The target is a bacterial putative restriction endonuclease domain-containing protein.

Target sequence: MDWSEIVDNPYLQDLPFKIEQDRYGNILMSPASNWHGRIQVRLAKRLERELSGGEAFVECSVQTAEGVKVPDVVWQSDAHFAVHGDTTPMTVAPEICVEVLSPRNSRAEMDEKRALYLAAGAVEVWSCDKTGKMEFFDLSGQLAESKLAPGFPSHIV

Starting minibinder: GFSEEMFVFTQEELEKFFSDPEVSEKLKKALRIVREESDDDDDEEEKAMARFGAFVIELYQEYARKQ

A model of the two together, with the target as the first chain:
């Protein structure tokens, strides 16, 4: 099933669902809260403050080995955009992919998504919980701070 | 099957369920009520959206029985 058909479905446009797809083409849906969106905007603003030569944006769909997944916030360099664009879904993940964790997200779900984003081409995968606590990972494992954005704090407000 | 916070639909199931006018009306009404019940407290909003998710599951089960 084509991801663009799911994204453009008129019956979903007014409902607050985060939508992803599994490798079988099934549609995975979960309700989204306004606080989650507020944190996404804060992260995007801070990424734009700490990094240059690219753009932060939200709800970027990425083709992965386990279907289409949607990092909550990404950073895409101008060089990455020049090669890959901003297609729906992206076939190569932007350099930084960030998940905003709700209390209901399991660690196993986050570990799986991190592996999928890294395999899809992300350089770093971050998480931000509801309190603003940041964790940073790359292929080597957890980082004390981002290598791509070394000024980015371990806790955002 | 799905988790408590995640629903899994085939494309056919999604299109049939969400395009049904009664379902669409009930979902919009429920969402309005849930948002009115939650104030600006982030923890209360999270609980309210969980209740909305549970309502979606219940509504789908009722819808499926009628088909």
């Amino acid at each position: 099933m084509d991801w663009s058909e799911i994204v453009d479905n008129p019956y979903l446009q007014d409902l607050p669902f985060k939508i992803e797809q599994d490798r079988y083409g099934n549609i995975l849906m979960s309700p989204a809260s306004n606080w989650h969106g507020r944190i996404q905007v804060r992260l995007a603003k801070r990424l734009e403050r700490e990094l240059s030569g690219g753009e932060a944006f939200v709800e970027c769909s990425v083709q992965t080995a386990e279907g289409v997944k949607v990092p909550d916030v990404v950073w895409q360099s101008d060089a990455h955009f020049a090669v890959h664009g901003d297609t729906t879904p992206m076939t190569v993940a932007p350099e930084i992919c960030v998940e905003v964790l709700s209390p209901r997200n399991s660690r196993a779900e986050m570990d799986e998504k991190r592996a999928l984003y890294l395999a899809a081409g992300a350089v770093e995968v971050w998480s931000c919980d509801k309190t603003g606590k940041m964790e940073f990972f790359d292929l080597s494992g957890q980082l004390a701070e981002s290598k791509l954005a070394p000024g980015f704090p371990s806790h955002i407000v | 099957g799905f988790s408590e916070e995640m629903f899994v639909f085939t494309q056919e199931e999604l299109e049939k369920f969400f395009s049904d006018p009664e379902v669409s009306e009930k979902l919009k009404k429920a969402l309005r009520i849930v948002r009115e019940e939650s104030d600006d407290d982030d923890d209360e909003e999270e609980k309210a959206m969980a209740r909305f998710g549970a309502f979606v599951i219940e509504l789908y089960q009722e819808y499926a029985r009628k088909q």

All structures here, and every rise or fall in binding, are computed predictions that have not been checked by measurement.

## Step 1: E5N, V8Y, L31F

With E5N, V8Y and L31F, predicted binding is reduced relative to the starting design, which remains the baseline. Binder E5 forms a salt bridge with target R104 that neutral asparagine cannot keep. Binder V8 packs on target N26 and L28, and binder L31 on target P16, where aromatic rings may be too bulky. The variant has no reliable pose, so these explanations are tentative.

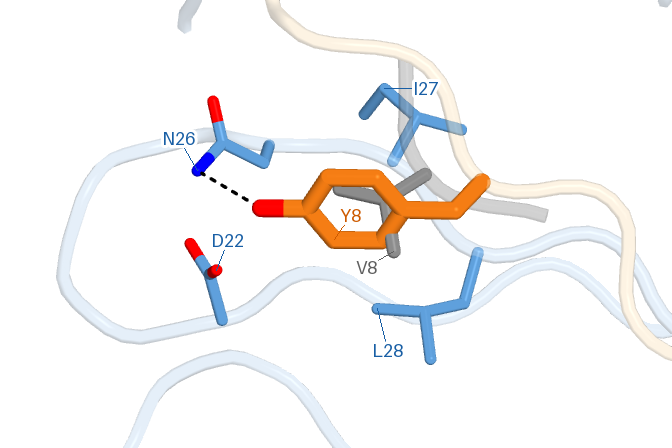
V8Y beside target N26, I27 and L28, with the old side chain gray, the new one orange and target residues blue. Each close-up shows one of several predicted models, with close polar atoms joined by dashes; the description keeps to bonds found in a majority of the models.

## Step 2: R35N, E45D, E46P

R35N, E45D and E46P bring a large predicted loss. In the baseline, binder R35 only grazes the target, but binder E45 and E46 hydrogen-bond to target S33, N34 and W35, and E46 pairs with target R104. Aspartate has less reach, and proline removes a charge and tends to disrupt helices. Either could undo this polar patch on the binder's third helix, though the variant cannot be placed confidently.

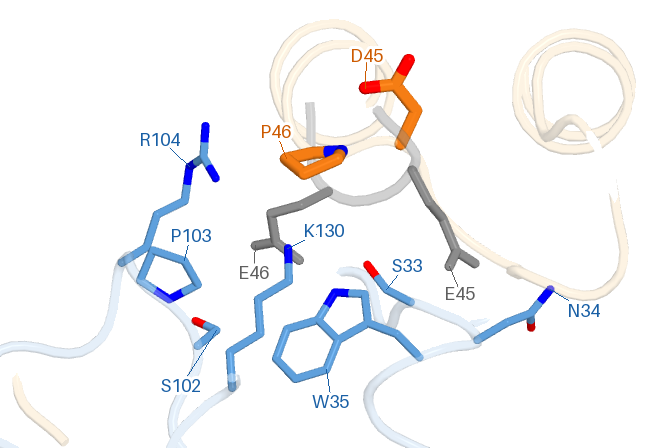
E45D and E46P, laid onto the baseline pose, near target S33, N34, W35 and R104.

## Step 3: L27F, K28Y, M49Q

The design carrying L27F, K28Y and M49Q ranks lower. Binder L27 rests on target L15, binder K28 scarcely reaches target D14, and binder M49 lies against target P16, P31 and S33. Polar glutamine may suit those prolines less well than methionine, but with three changes and an uncertain pose, the cause stays open.

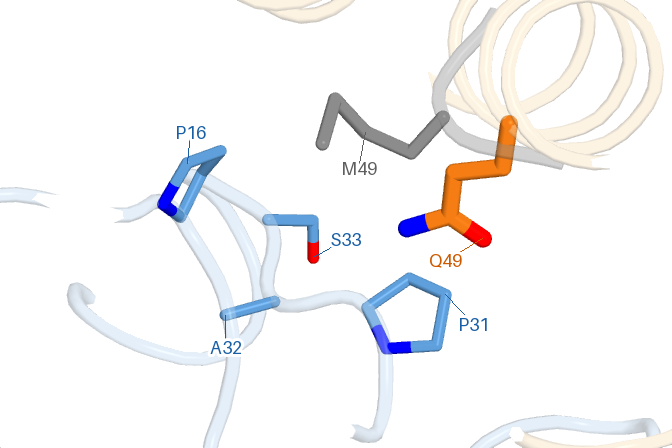
M49Q with target P16, P31, A32 and S33.

## Step 4: V8S, S19W, K28R

For V8S, S19W and K28R, the predicted effect is negative. Serine offers less nonpolar surface than binder V8 for packing on target N26 and L28, while tryptophan needs far more room than binder S19 occupies beside target Y11. K28R keeps the charge at a marginal contact. No dependable pose emerges to separate these effects.

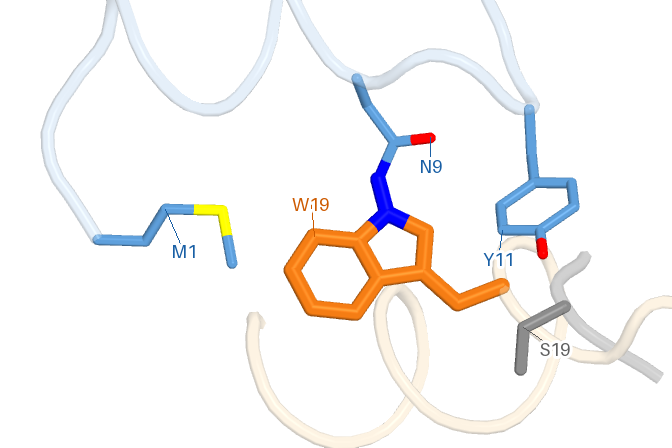
S19W near target M1, N9 and Y11.

## Step 5: D42N

D42N alone reduces predicted binding. Binder D42 packs on target W35, forms a salt bridge with target R38 and makes a backbone hydrogen bond to target K130. Asparagine keeps the shape but drops the charge. The salt bridge may matter in this particular baseline, although the variant's placement is too uncertain to establish that.

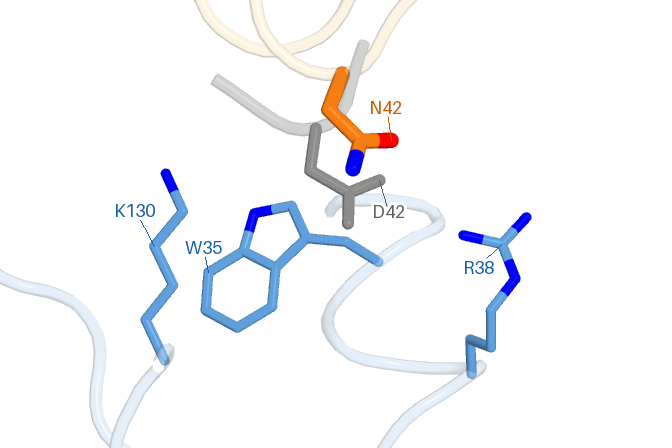
D42N among target W35, R38 and K130.

## Step 6: E5Y, F7N, A50Q

Combining E5Y, F7N and A50Q gives a predicted loss and no trustworthy pose. Binder F7 sits on a strand that hydrogen-bonds to the backbone of target M29, and its ring packs on target F17, M29 and P31. Small, polar asparagine plausibly fits that nonpolar surface poorly. The variant also gives up binder E5's salt bridge to target R104, a residue that binder A50 only brushes.

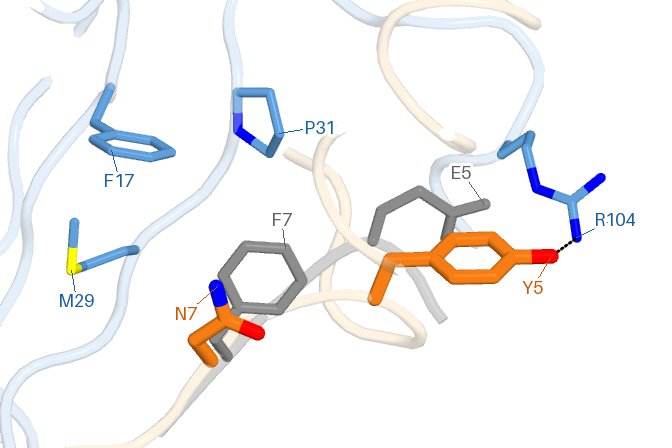
F7N and E5Y with target F17, M29, P31 and R104.

## Step 7: F7M

F7M improves predicted binding and becomes the baseline. Binder M7 keeps the backbone hydrogen bond to target M29 and the packing on target F17 and M29, but leaves target P31.

The pose also shifts. Binder F18 trades target L12 and F17 for Y11, binder E46 pairs with target R38, and binder F52 reaches target L15, while binder L31 leaves target P16. Methionine is nonpolar but more flexible than phenylalanine, which may let the binder settle more comfortably.

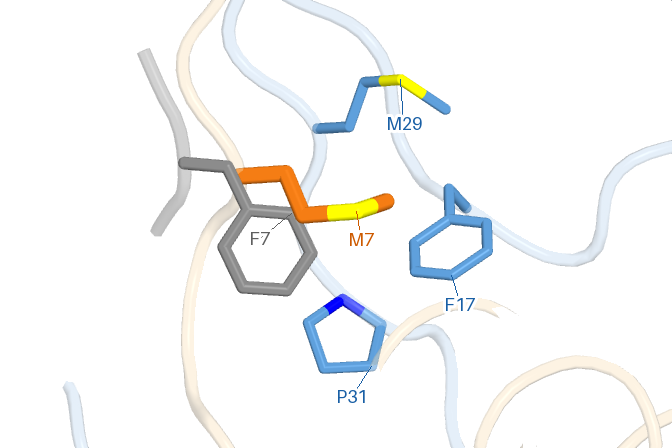
F7M against target F17, M29 and P31.

## Step 8: S19K

With S19K, the design ranks lower than the new baseline. Binder S19 makes only glancing contact with target Y11, and the lysine variant has no well-defined pose. The contacts do not explain this result.

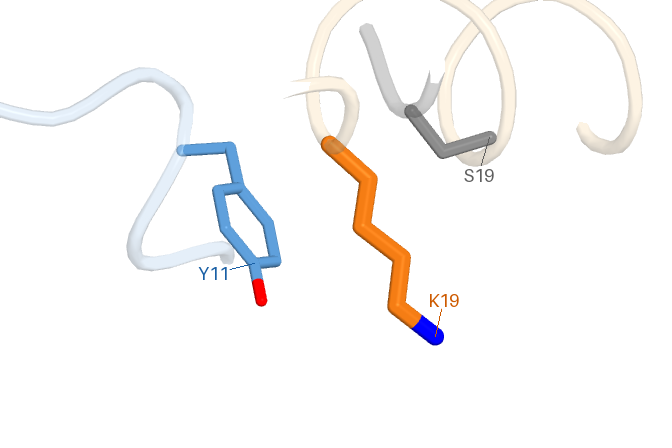
S19K beside target Y11.

## Step 9: M7Y, V8N, E46D

Predicted binding is greatly reduced by M7Y, V8N and E46D. Tyrosine puts a rigid ring where binder M7 meets target F17 and M29, and asparagine replaces binder V8's nonpolar contact with target L28. Shortening binder E46 may also strain its salt bridge to target R38. The pose is unresolved, and any of the three could contribute.

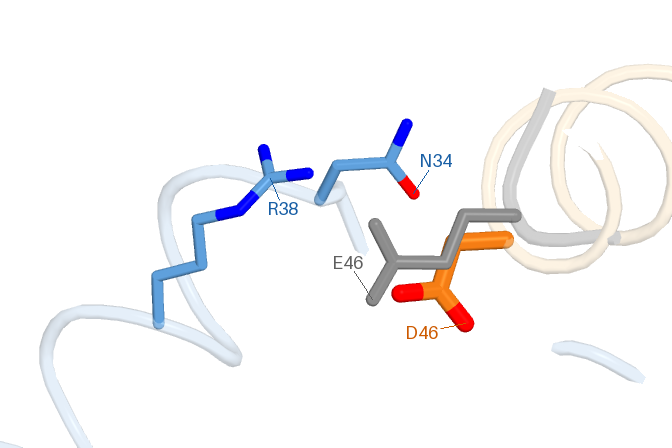
E46D, laid onto the baseline pose, near target N34 and R38.

## Step 10: E4K, M7Y, V56I

E4K, M7Y and V56I produce a large predicted loss, with no reliable placement. E4K puts a positive charge near target R104, and V56I enlarges a side chain that packs on target F17. M7Y is shared with step 9, suggesting that tyrosine fits poorly against target F17 and M29, although neither step tests it alone.

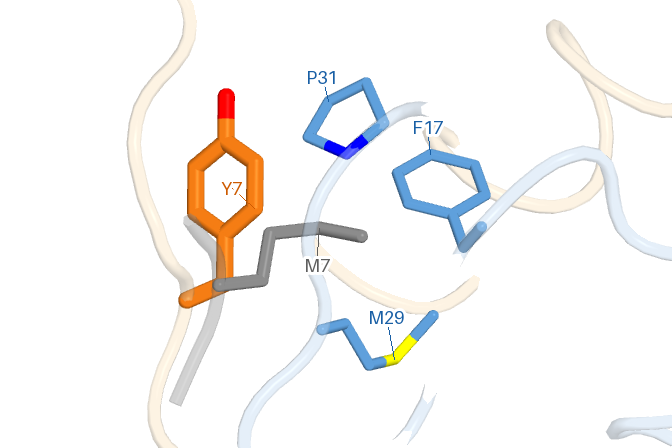
M7Y with target F17, M29 and P31.

## Step 11: E4P, E5D, L14Y

E4P, E5D and L14Y yield a large predicted gain, and all three enter the baseline. Binder positions 4 and 5 only skim the target before and after. On the first helix, binder L14 packs on target L12 and I27. Its replacement, Y14, keeps both, adds target M1, I6 and M29, and hydrogen-bonds to target N9 and the backbone of I6.

As the pose shifts, binder Q11 hydrogen-bonds to the backbone of target G25, binder E15 packs on target M1, and binder F18 makes a backbone hydrogen bond to target N9. Binder V8 and F18 lose some packing. Tyrosine offers both a broad ring and a hydrogen-bonding hydroxyl, making it a plausible contributor, though its effect is not isolated.

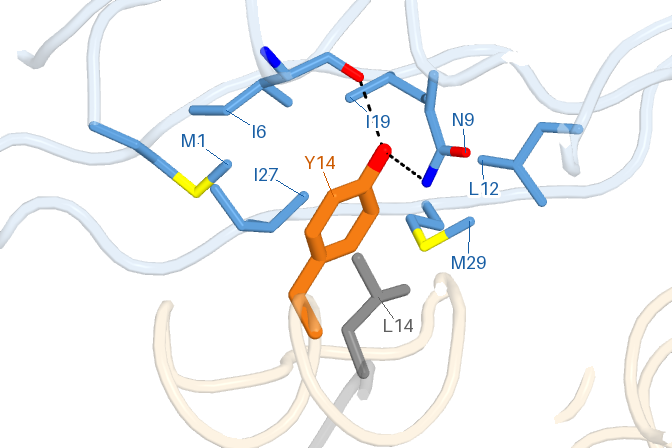
L14Y among target M1, I6, N9, L12, I27 and M29.

## Step 12: L27H

The predicted effect of L27H is strongly negative. Binder L27, on the second helix, packs against target L15, and the histidine variant cannot be positioned with confidence. A polar ring is probably a poor substitute in this leucine-to-leucine contact, and it may also disturb the binder's own packing.

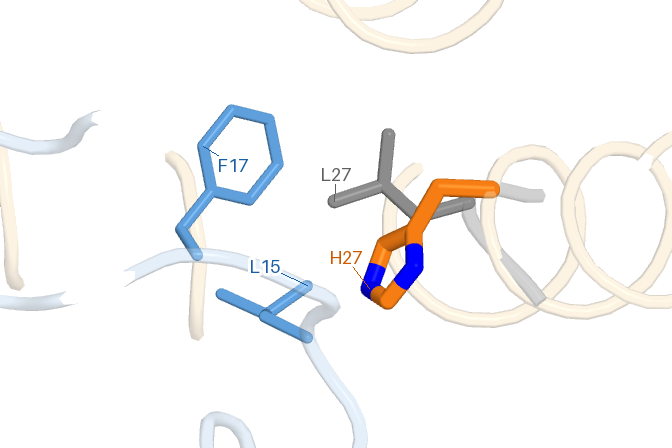
L27H near target L15 and F17.

## Step 13: Y14L, L27I, R35Q

With Y14L, L27I and R35Q, the design ranks far lower. Binder L14 retains only target L12 and I27, losing tyrosine's hydrogen bonds and wider packing. Binder I27 hardly reaches target L15, and binder Q35 loses arginine's hydrogen bond to target N34.

Some packing is gained elsewhere, but the contacts that binder Q11, E15 and F18 acquired in step 11 disappear. This supports a role for Y14 without separating it from the other changes.

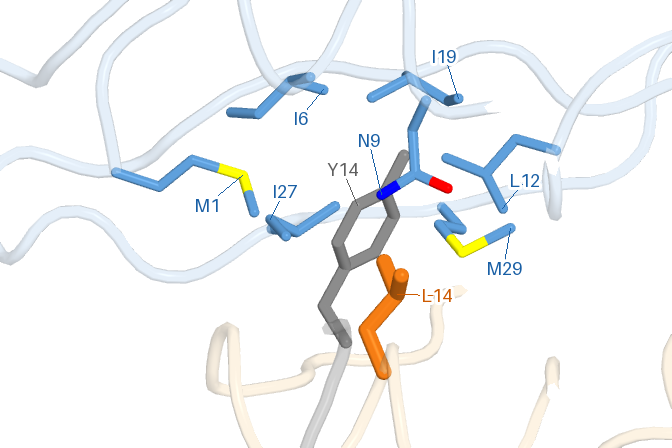
Y14L with target M1, I6, N9, L12, I27 and M29.

## Step 14: E15Y, D42E, F52L

A large predicted loss follows E15Y, D42E and F52L. Binder Y15 has less contact with target M1 than glutamate does. Binder E42 keeps its charge but loses steady contact with target W35, R38 and K130. At binder position 52, packing moves from target F17 and P31 to L15 and P16. The pose shifts and binder Y14 leaves target L12 and M29, so the cost may be spread across the interface.

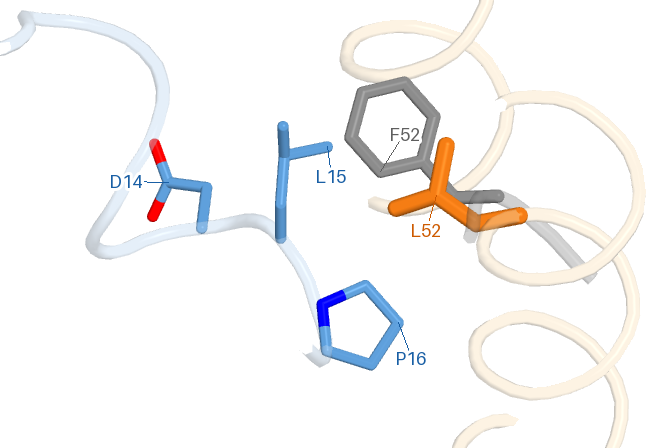
F52L near target D14, L15 and P16, with the old binder laid onto the new pose.

## Step 15: D5Y, Q11E, D42A

D5Y, Q11E and D42A improve predicted binding and are carried into the baseline. Where binder D5 only grazes the target, Y5 packs on target R104 and makes a backbone hydrogen bond to target S30. Aromatic rings often lie well against arginine. Binder E11 keeps the hydrogen bond to target M1's backbone, and exchanges the one to target G25 for packing on G25 and I27.

Binder A42 still touches target W35 but gives up K130 and the R38 salt bridge. Binder E45 now pairs with target R38 and packs on W35, which may explain why removing the charge is tolerated here, unlike in step 5. Some packing by binder M7 and E15 is lost, and no single change can claim the gain.

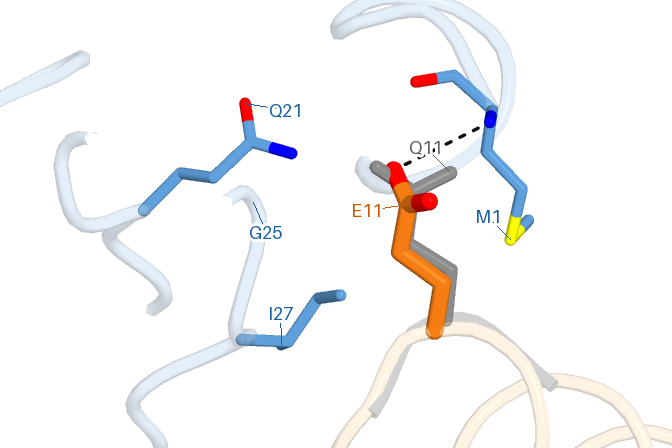
Q11E near target M1, Q21, G25 and I27.

## Step 16: M6Q, E15F, S19N

Predicted binding is reduced with M6Q, E15F and S19N. Binder Q6 packs on target L28 as methionine does. Binder positions 15 and 19 barely engage the target in the baseline, whereas F15 packs on target M1, E5 and I6, and N19 hydrogen-bonds to target N9.

However, binder Y5 loses its hydrogen bond to target S30, and binder E11 its hold on target M1 and I27. These losses may outweigh the new contacts, including packing regained by binder M7 and V8.

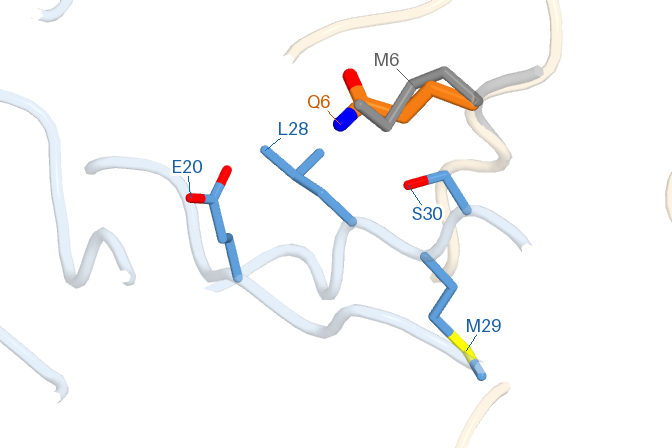
M6Q beside target L28, M29 and S30.

## Step 17: M7F, E46P, F52N

M7F, E46P and F52N rank far lower, and the pose becomes uncertain. M7F reverses step 7 at a position that now packs on target P31. Proline cannot keep binder E46's side-chain hydrogen bonding near target S33 and may distort the helix. Asparagine removes the ring that binder F52 lays on target F17 and P31. All three are plausible costs.

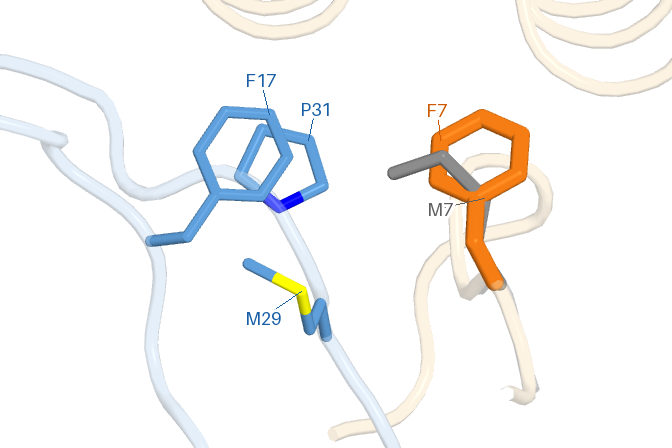
M7F against target F17, M29 and P31.

## Step 18: F18M, F52V, G53M

For F18M, F52V and G53M, the predicted loss is large. Two aromatic contacts are replaced at once: binder F18 on target L12 and M29, and binder F52 on target F17 and P31. G53M adds bulk close to target P31. Lost packing or crowding could be responsible, but there is no convincing pose to tell them apart.

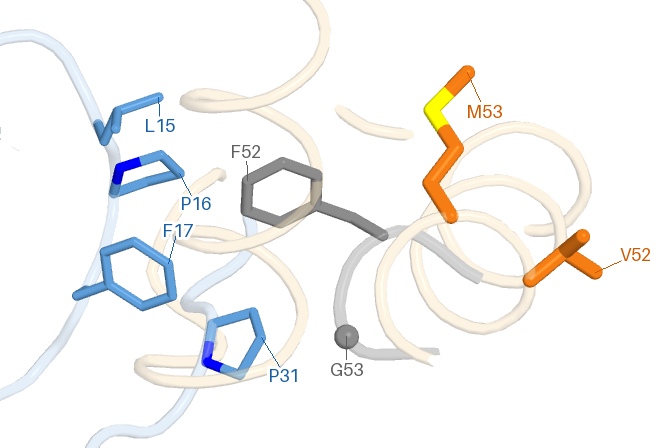
F52V and G53M, laid onto the baseline pose, near target L15, P16, F17 and P31.

## Step 19: Y14W, A42F, D43N

Y14W, A42F and D43N have a strongly negative predicted effect. Tryptophan is larger than binder Y14 and lacks its hydroxyl, putting the hydrogen bonds to target I6 and N9 at risk. A42F may crowd target W35, and D43N removes the charge that pairs with target K130. With no reliable pose, these remain inferences.

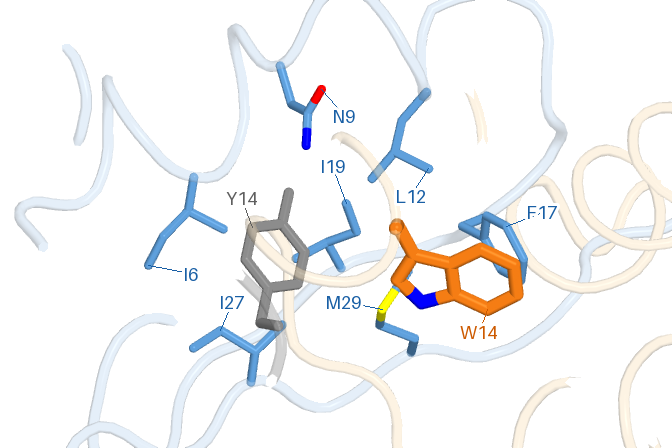
Y14W, laid onto the baseline pose, among target I6, N9, L12, I27 and M29.

## The best design and what the target wants

The best design comes from step 15. It differs from the start by E4P, E5Y, F7M, Q11E, L14Y and D42A, ranks far higher, and has a confidently predicted interface.

Final sequence: GFSPYMMVFTEEEYEKFFSDPEVSEKLKKALRIVREESDDDADEEEKAMARFGAFVIELYQEYARKQ

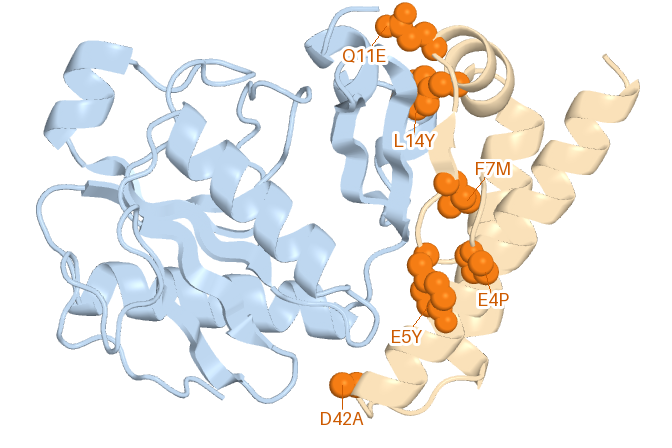
The final complex, with the target pale blue, the binder pale orange and side chains that differ from the start as orange spheres.

The predictions favor a binder strand whose positions 7 and 9 pair with the backbone of target M29 and I27, with methionine preferred to phenylalanine at 7. Beside it, they favor tyrosine at binder position 14, packing among target M1, I6, L12, I27 and M29 while hydrogen-bonding to I6 and N9. Binder Y5 on target R104 and binder E11 near target M1 extend this region, though they are only tested in combination.

The nonpolar contacts to preserve are binder F18 on target L12 and M29, binder L27 on target L15, and binder M49 and F52 around target P31. At the polar edge, the favored design has glutamates at 45 and 46 facing target S33 to W35 and R38, aspartate at 43 facing target K130, and a small alanine at 42.

The predictions argue most directly against histidine at binder position 27 and lysine at 19. Combined changes also suggest avoiding proline at 46, tyrosine or asparagine at 7, replacements for Y14, and smaller side chains at 52.